# Fitting a minibinder to a SAR116 esterase-family protein

The target is a phospholipase/carboxylesterase/thioesterase domain-containing protein from the SAR116 cluster: MKESLKIETITISGLEGKLARPHNNLKIESLVIMLHGWSINSNYMTNFFPILLNKCYHTAFYAPDAPYACTHTGDGRQWFKFDPEQGVDFFKHNKDVESSTRVIEDLIMDAAKSFKIPLSRIILSGYSQGGVMTLAEGTKHNLAGLLVFAGVLLTPRTLQNAHVHSPEIMFIHGENDEVMPLSALEYTKQILSEKNYKLETVICEGSGHSMNELSLQSAIRFICGRFK

The starting design is an 89-residue minibinder: MEKLVKEFEIEDGDDIYKVKFYLNEEEGKVRIIIIDPDGREYTFLLDLEDEDSFWQVAVEIVKKFSVFVSEETMLGAVNVYHAWKRERQ

Folding the sequences together gives this model.
Amino acid sequence: MKESLKIETITISGLEGKLARPHNNLKIESLVIMLHGWSINSNYMTNFFPILLNKCYHTAFYAPDAPYACTHTGDGRQWFKFDPEQGVDFFKHNKDVESSTRVIEDLIMDAAKSFKIPLSRIILSGYSQGGVMTLAEGTKHNLAGLLVFAGVLLTPRTLQNAHVHSPEIMFIHGENDEVMPLSALEYTKQILSEKNYKLETVICEGSGHSMNELSLQSAIRFICGRFK
Amino acid sequence: MEKLVKEFEIEDGDDIYKVKFYLNEEEGKVRIIIIDPDGREYTFLLDLEDEDSFWQVAVEIVKKFSVFVSEETMLGAVNVYHAWKRERQ
């Protein structure tokens, strides 16, 4: 029996967001937090809820709206202030990212409390700017894993060695990404490898800066494997 | 022709690195010279019109030296980029 998707609006840590609970009122045993990209919002992430929920039982999916308005678009949100004119300015944003990680820390802790699950049953996931936040804060916690779509590490000097907190990390990245080129991914992986993180990489042939259904097959495998 | 547009030192613990940026304004190319604590010179070539070049240089510097040296160098590179961009406008 197939249940219709029901998306709830909830607030965790002062961030309004969208929640999809398991079908058939199954107990929530695990959580995936899905951080959207710059200048979009939680609704973008909800497009993926149907396939995720149909493949990942006992898992809830939560997509918060970022706390800051993005003046570039009317209803867009951002995790840290970003100037969209200059792609090279990513190298200047390490302190903007660092000053914004508390929002994600609070979100992780309050979500664990709200759903009554341990950190080891939470995957932090993010697209683009959300992927930056995923790496910046997610590496500091004993999470089940990190799922990074088209993201980059902008806070390398604050990165902890994996022997204490070692969530496994999956990168899913477009071959032709012009916003976060493959060289940015190589930079990220070089640093994480030096800190002994376990990494898995999926390069989506022909794809640009996007998160799409084809890339979700690898994401689902990772999510199910981490929560088995 | 190339001209020296930025010069600074990076202190990474007890190690001191010297960094020089030589800009070819017409081509938008930067020759980055990093001098390590032993006095050895290393050259990195940056294309200001290609974001991919910035990431490639950052990777090369991480592999050669450290994350700290790479971040400080690339912050300098972004500053050179903005100065160069302003003069072209």

The target site includes a stretch from Q86 to N94, a loop carrying P156 and R157, and a loop and helix spanning E178 to E194. Two binder helices face it, the first presenting positions 51 to 63 and the second 67 to 82. Below, residues numbered 86 or higher are the target's, and the rest are the binder's.

None of these binders has been made or tested, so all structures and outcomes are predictions. Each round changes the parent sequence, meaning the best design so far, and is judged against it.

## The aromatic patch around target F91

Should the A58S variant be considered a downgrade from the parent sequence? Yes, it is a predicted downgrade. On the first helix, A58 lies against target F91 and Y187, and serine keeps both neighbours. The likely cost is placing a hydroxyl between aromatic rings without a hydrogen-bond partner.

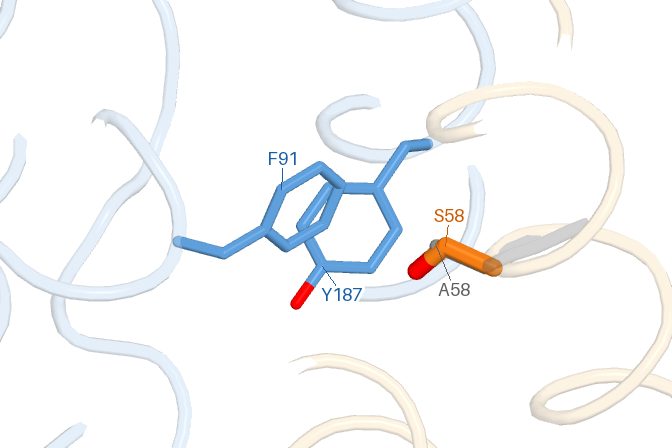
A58S is shown with the old side chain in gray, the new one in orange, and target F91 and Y187 in blue. Here and below, any dashes link polar atoms that lie close in one sampled model; only those that persist from model to model count as bonds in the text.

Does W55F give better affinity than the parent sequence has? No, predicted affinity is poorer. The first helix's W55 spans target F90, F91, P181, S183, A184 and Y187. Phenylalanine loses P181 and Y187, suggesting that one ring is too small for this surface. Binder Y81 also loses its hydrogen bond to Q86.

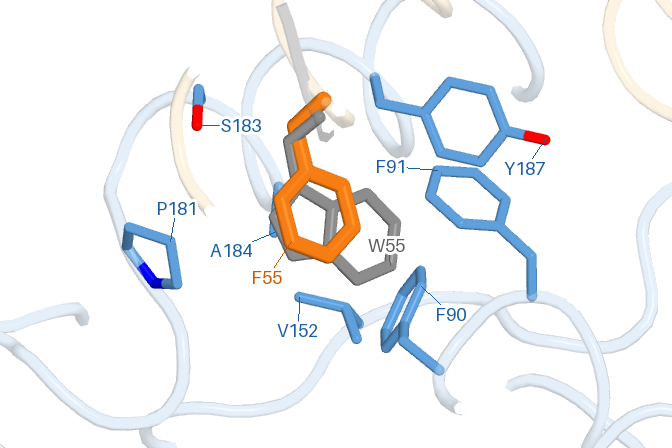
W55F is shown among target F90, F91, P181 and Y187.

How does V78Y affect the bound state? The modelled complex is greatly destabilised. On the second helix, V78 nestles against target V88, F91 and K92, whereas tyrosine meets V88 and D89. Binder F54 and A58 also lose F91, and L75 loses K92, as though the bulky ring wedges the surfaces apart.

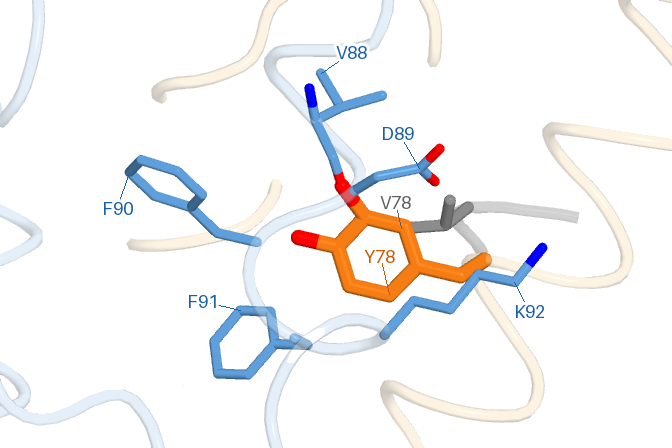
V78Y is shown beside target V88, D89, F91 and K92.

## The target loops at V179 and R157

Is the E51Q variant likely to gain or lose affinity? It is predicted to gain, and becomes the parent sequence. On the first helix, E51 rests against target G87 and V88. Glutamine gives up V88 but hydrogen-bonds to the backbone of G87 and V179. Its amide can donate hydrogen bonds to carbonyls, which glutamate cannot, and this may explain the gain.

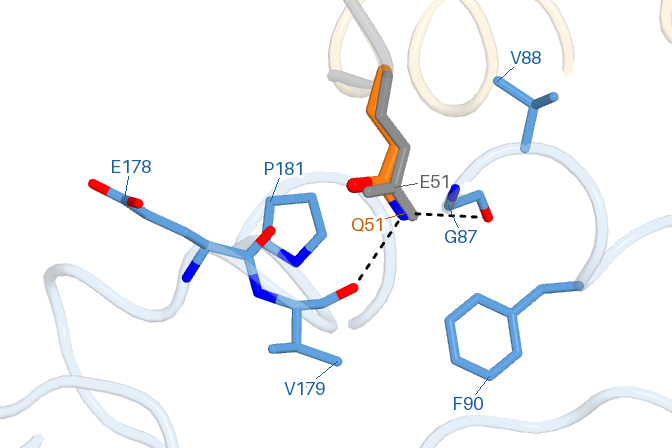
E51Q is shown near target G87, V88 and V179.

Should D52N+E71D count as a downgrade? No, it is predicted to be a lateral move, and the parent sequence stays. On the first helix, N52 preserves the hydrogen bond to target S183. On the second, D71 loses P156 but keeps the salt bridge to R157. Both polar interactions survive, which probably explains the tolerance.

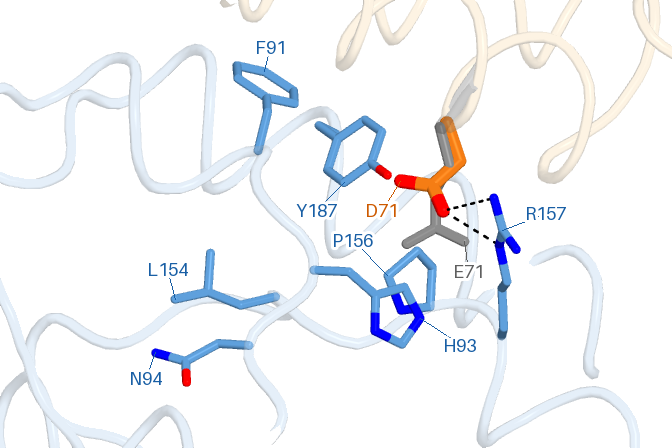
E71D is shown near target P156 and R157.

Does E71R improve on the affinity of the parent sequence? No, computed affinity is poorer. Arginine forfeits the salt bridge to target R157 and only grazes P156. Binder F68 and E72 lose their hold on R157 too, consistent with repulsion between the two positive charges.

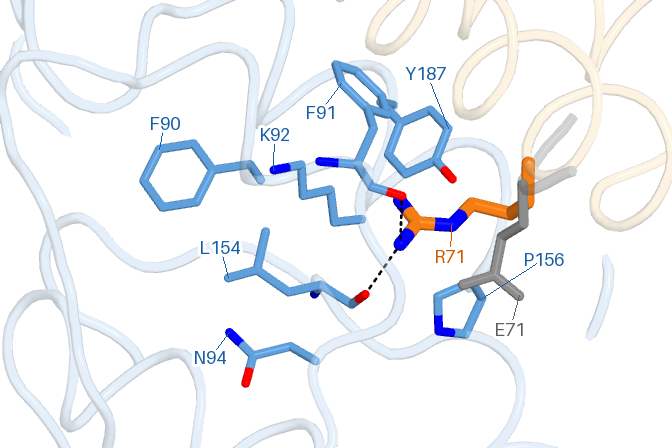
E71R is shown with target N94, L154 and P156.

What is the impact of E71Y on the bound state? It is strongly destabilised in the prediction. Tyrosine still touches target P156 and R157 and adds a hydrogen bond to N94, but the salt bridge is gone. The new contacts apparently cannot replace the charge, though they do not explain why the loss is so large.

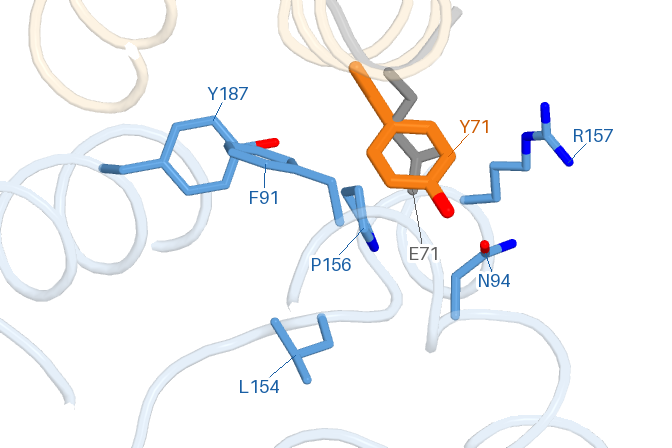
E71Y is shown with target N94, P156 and R157.

## Along the target helices at V88 and S183

Is V78I+K85R likely to gain or lose affinity? A loss is predicted. I78 keeps target V88 and F91 but loses K92, and binder F54 parts from F91. Further along the second helix, R85 settles against Q86, which lysine only brushed. Crowding at 78 is plausible, but the two changes cannot be judged separately.

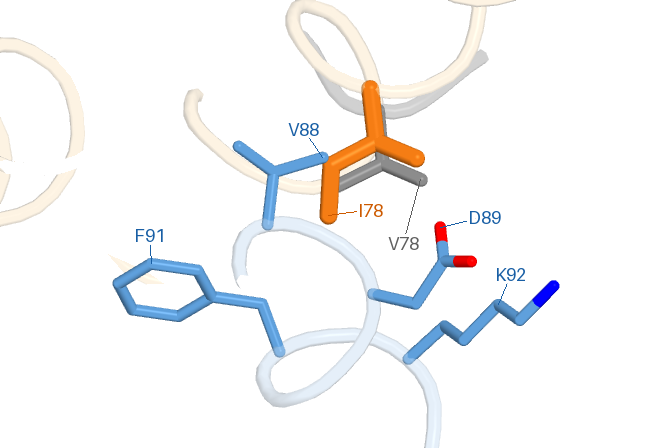
V78I is shown beside target V88, F91 and K92.

Is Q56T a step down from the parent sequence? No, it is essentially level in the prediction, and is not kept. On the first helix, Q56 leans on target S183, which the shorter threonine scarcely reaches. That contact seems to contribute little.

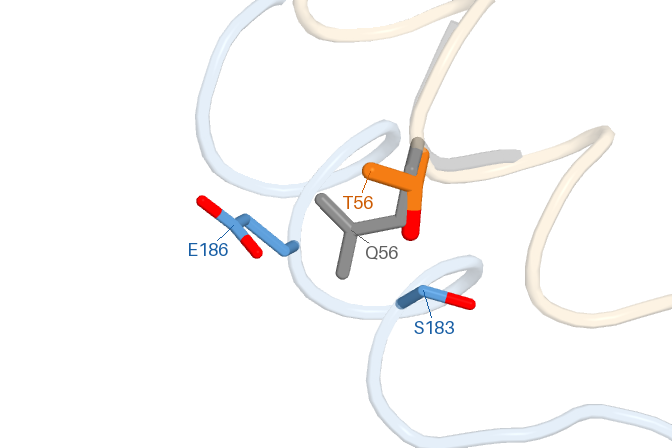
Q56T is shown near target S183 and E186.

Does V78D give the binder better affinity? No, predicted affinity is far poorer. Aspartate abandons valine's contacts with target V88, F91 and K92. It gains a hydrogen bond to the F90 backbone but sits close to the negative D89. Charge repulsion and lost nonpolar packing probably outweigh the new bond.

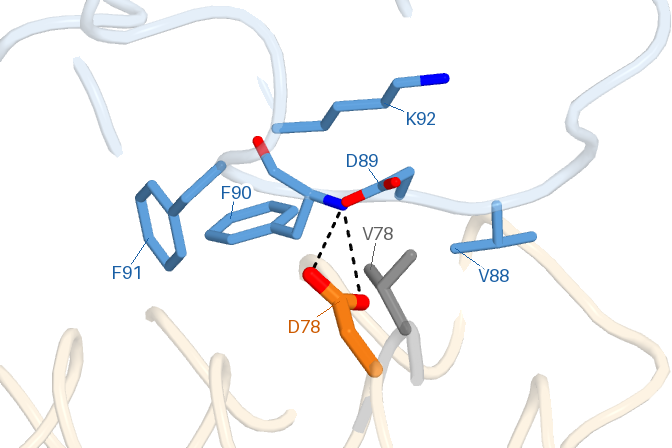
V78D is shown beside target V88, D89, F90 and F91.

How does W55F affect the bound state now that the parent sequence carries Q51? The modelled complex is greatly destabilised. Phenylalanine reaches target Y187 this time but again misses P181, while binder V62 loses Y187. The broader tryptophan ring appears to matter in both backgrounds.

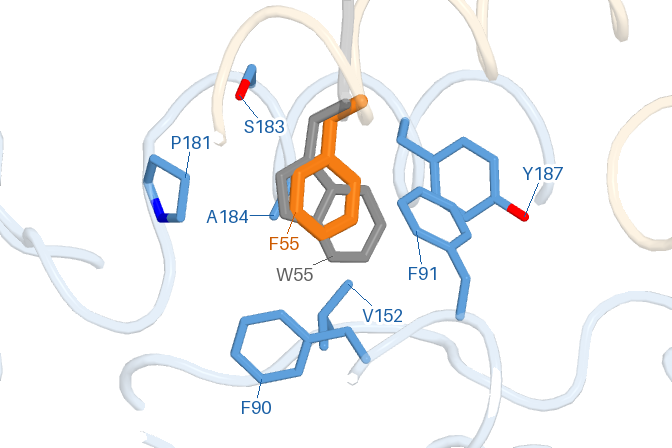
W55F is shown among target F90, F91, P181 and Y187.

Would W55F+V62L gain or lose affinity? It is expected to lose a great deal. F55 touches the same target residues as tryptophan here. On the same helix, L62 trades Y187 for I191, and K63 loses Q190. These contacts do not explain so large a drop, but leucine evidently fails to rescue W55F.

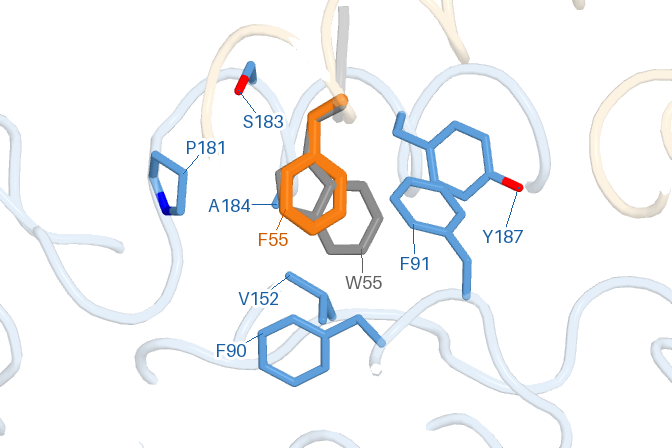
W55F is shown with target F91, P181, A184 and Y187.

## Between target Y187 and R157

Should S70M be considered a downgrade? No, it is a predicted upgrade and joins the parent sequence. On the second helix, S70 hardly reaches target Y187, whereas methionine lies against it. A longer, nonpolar side chain covering the ring plausibly outweighs the contacts lost elsewhere: binder F54 with F91, V62 with Y187, and V67 with I191.

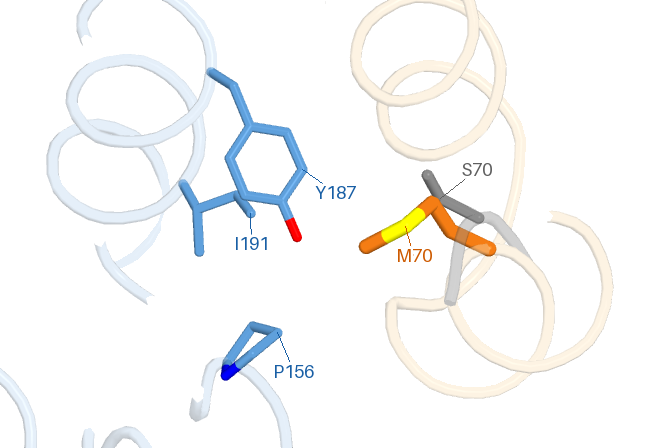
S70M is shown with target P156, Y187 and I191.

Does E71D alone give better affinity than this parent sequence has? No, computed affinity is about equal, so E71 stays. Aspartate loses target P156 and swaps a hydrogen bond with N94 for one with H93, while retaining the R157 salt bridge. Charge seems to matter more than length here.

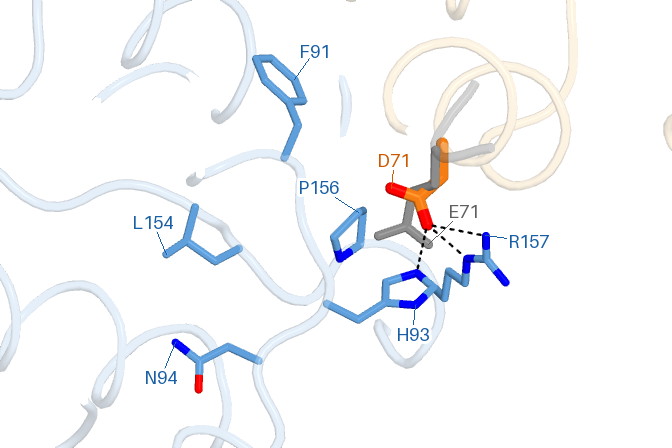
E71D is shown with target H93, N94, P156 and R157.

How would you characterise the effect of E71Q on the bound state? It is predicted to be destabilising. Glutamine stays against target P156 and R157 but loses the salt bridge and the hydrogen bond to N94. Because it is nearly the same size as glutamate, this is the cleanest evidence that the negative charge matters.

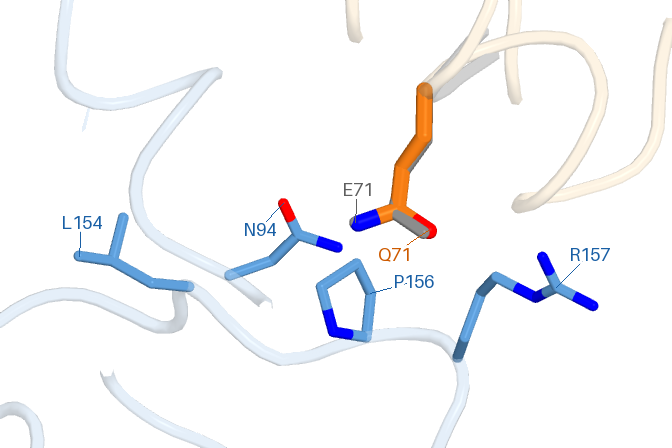
E71Q is shown with target N94, P156 and R157.

## The flanks at target Q190, R157 and V88

Is I10V+V59T likely to gain or lose affinity? It is predicted to gain, and both changes enter the parent sequence. Position 10, on the first strand, has no lasting target contact before or after. On the first helix, V59 touches target Y187, whereas T59 touches Q190. Threonine may suit that polar neighbour, but neither change can be credited alone.

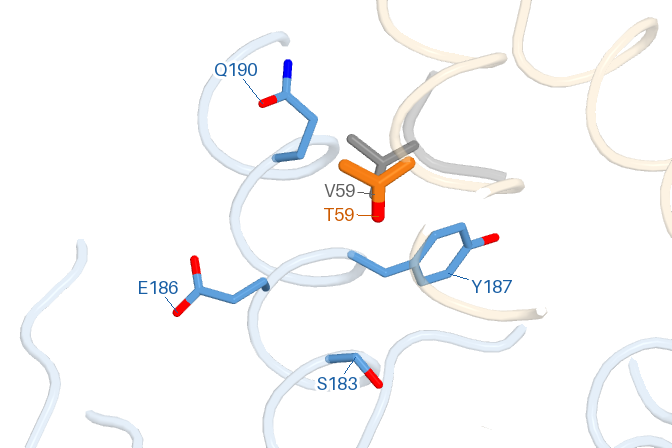
V59T is shown near target Y187 and Q190.

Does F68V amount to a downgrade? No, the prediction is a sideways move, and F68 stays. Its ring, on the second helix, lies along target R157, while valine makes only glancing contact. The ring therefore appears dispensable.

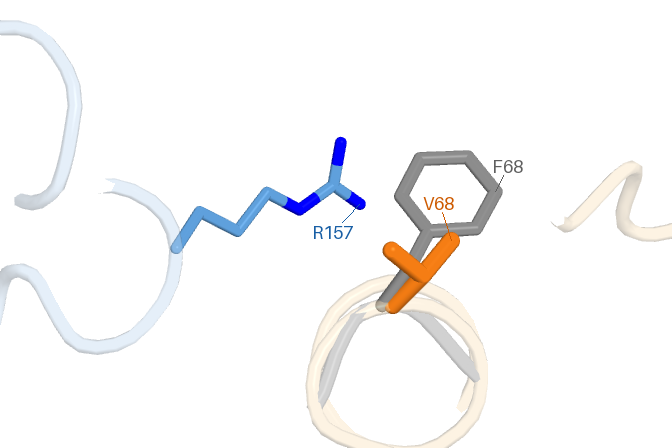
F68V is shown beside target R157.

Does F54V bring better affinity than the parent sequence has? No, predicted affinity is about the same, and the change is not kept. On the first helix, F54 touches target V88, while valine touches both V88 and F91. Binder M70 gains F91 as V78 loses it, among other shifts that may cancel out.

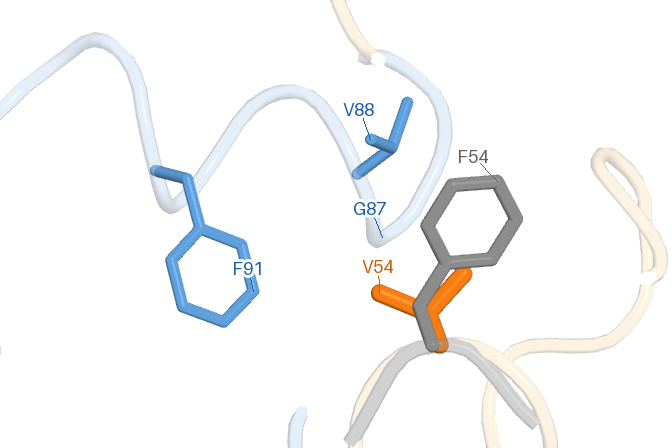
F54V is shown with target G87, V88 and F91.

## The whole interface

The best design carries I10V+E51Q+V59T+S70M and is predicted to bind far better than the start, with a confidently modelled interface: MEKLVKEFEVEDGDDIYKVKFYLNEEEGKVRIIIIDPDGREYTFLLDLEDQDSFWQVATEIVKKFSVFVMEETMLGAVNVYHAWKRERQ

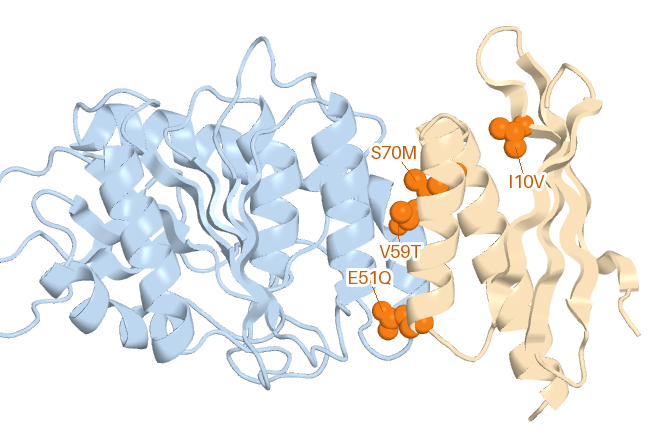
The final complex is shown with the target in pale blue, the binder in pale orange, and side chains that differ from the start as orange spheres.

The predictions favor a closely fitted nonpolar centre on the binder: tryptophan at 55 spanning target F90, F91, P181 and Y187, alanine at 58, methionine at 70 against Y187, and a compact valine at 78. Around it, they favor either acidic residue at 71 to pair with R157, and glutamine over glutamate at 51, although its backbone hydrogen bonds do not persist in the final model. V10 and T59 are supported only as a pair, while positions 52, 54, 56 and 68 tolerate the changes tried.

The same predictions argue against a smaller ring at 55, a hydroxyl at 58, a neutral or positive residue at 71, and bulk or negative charge at 78.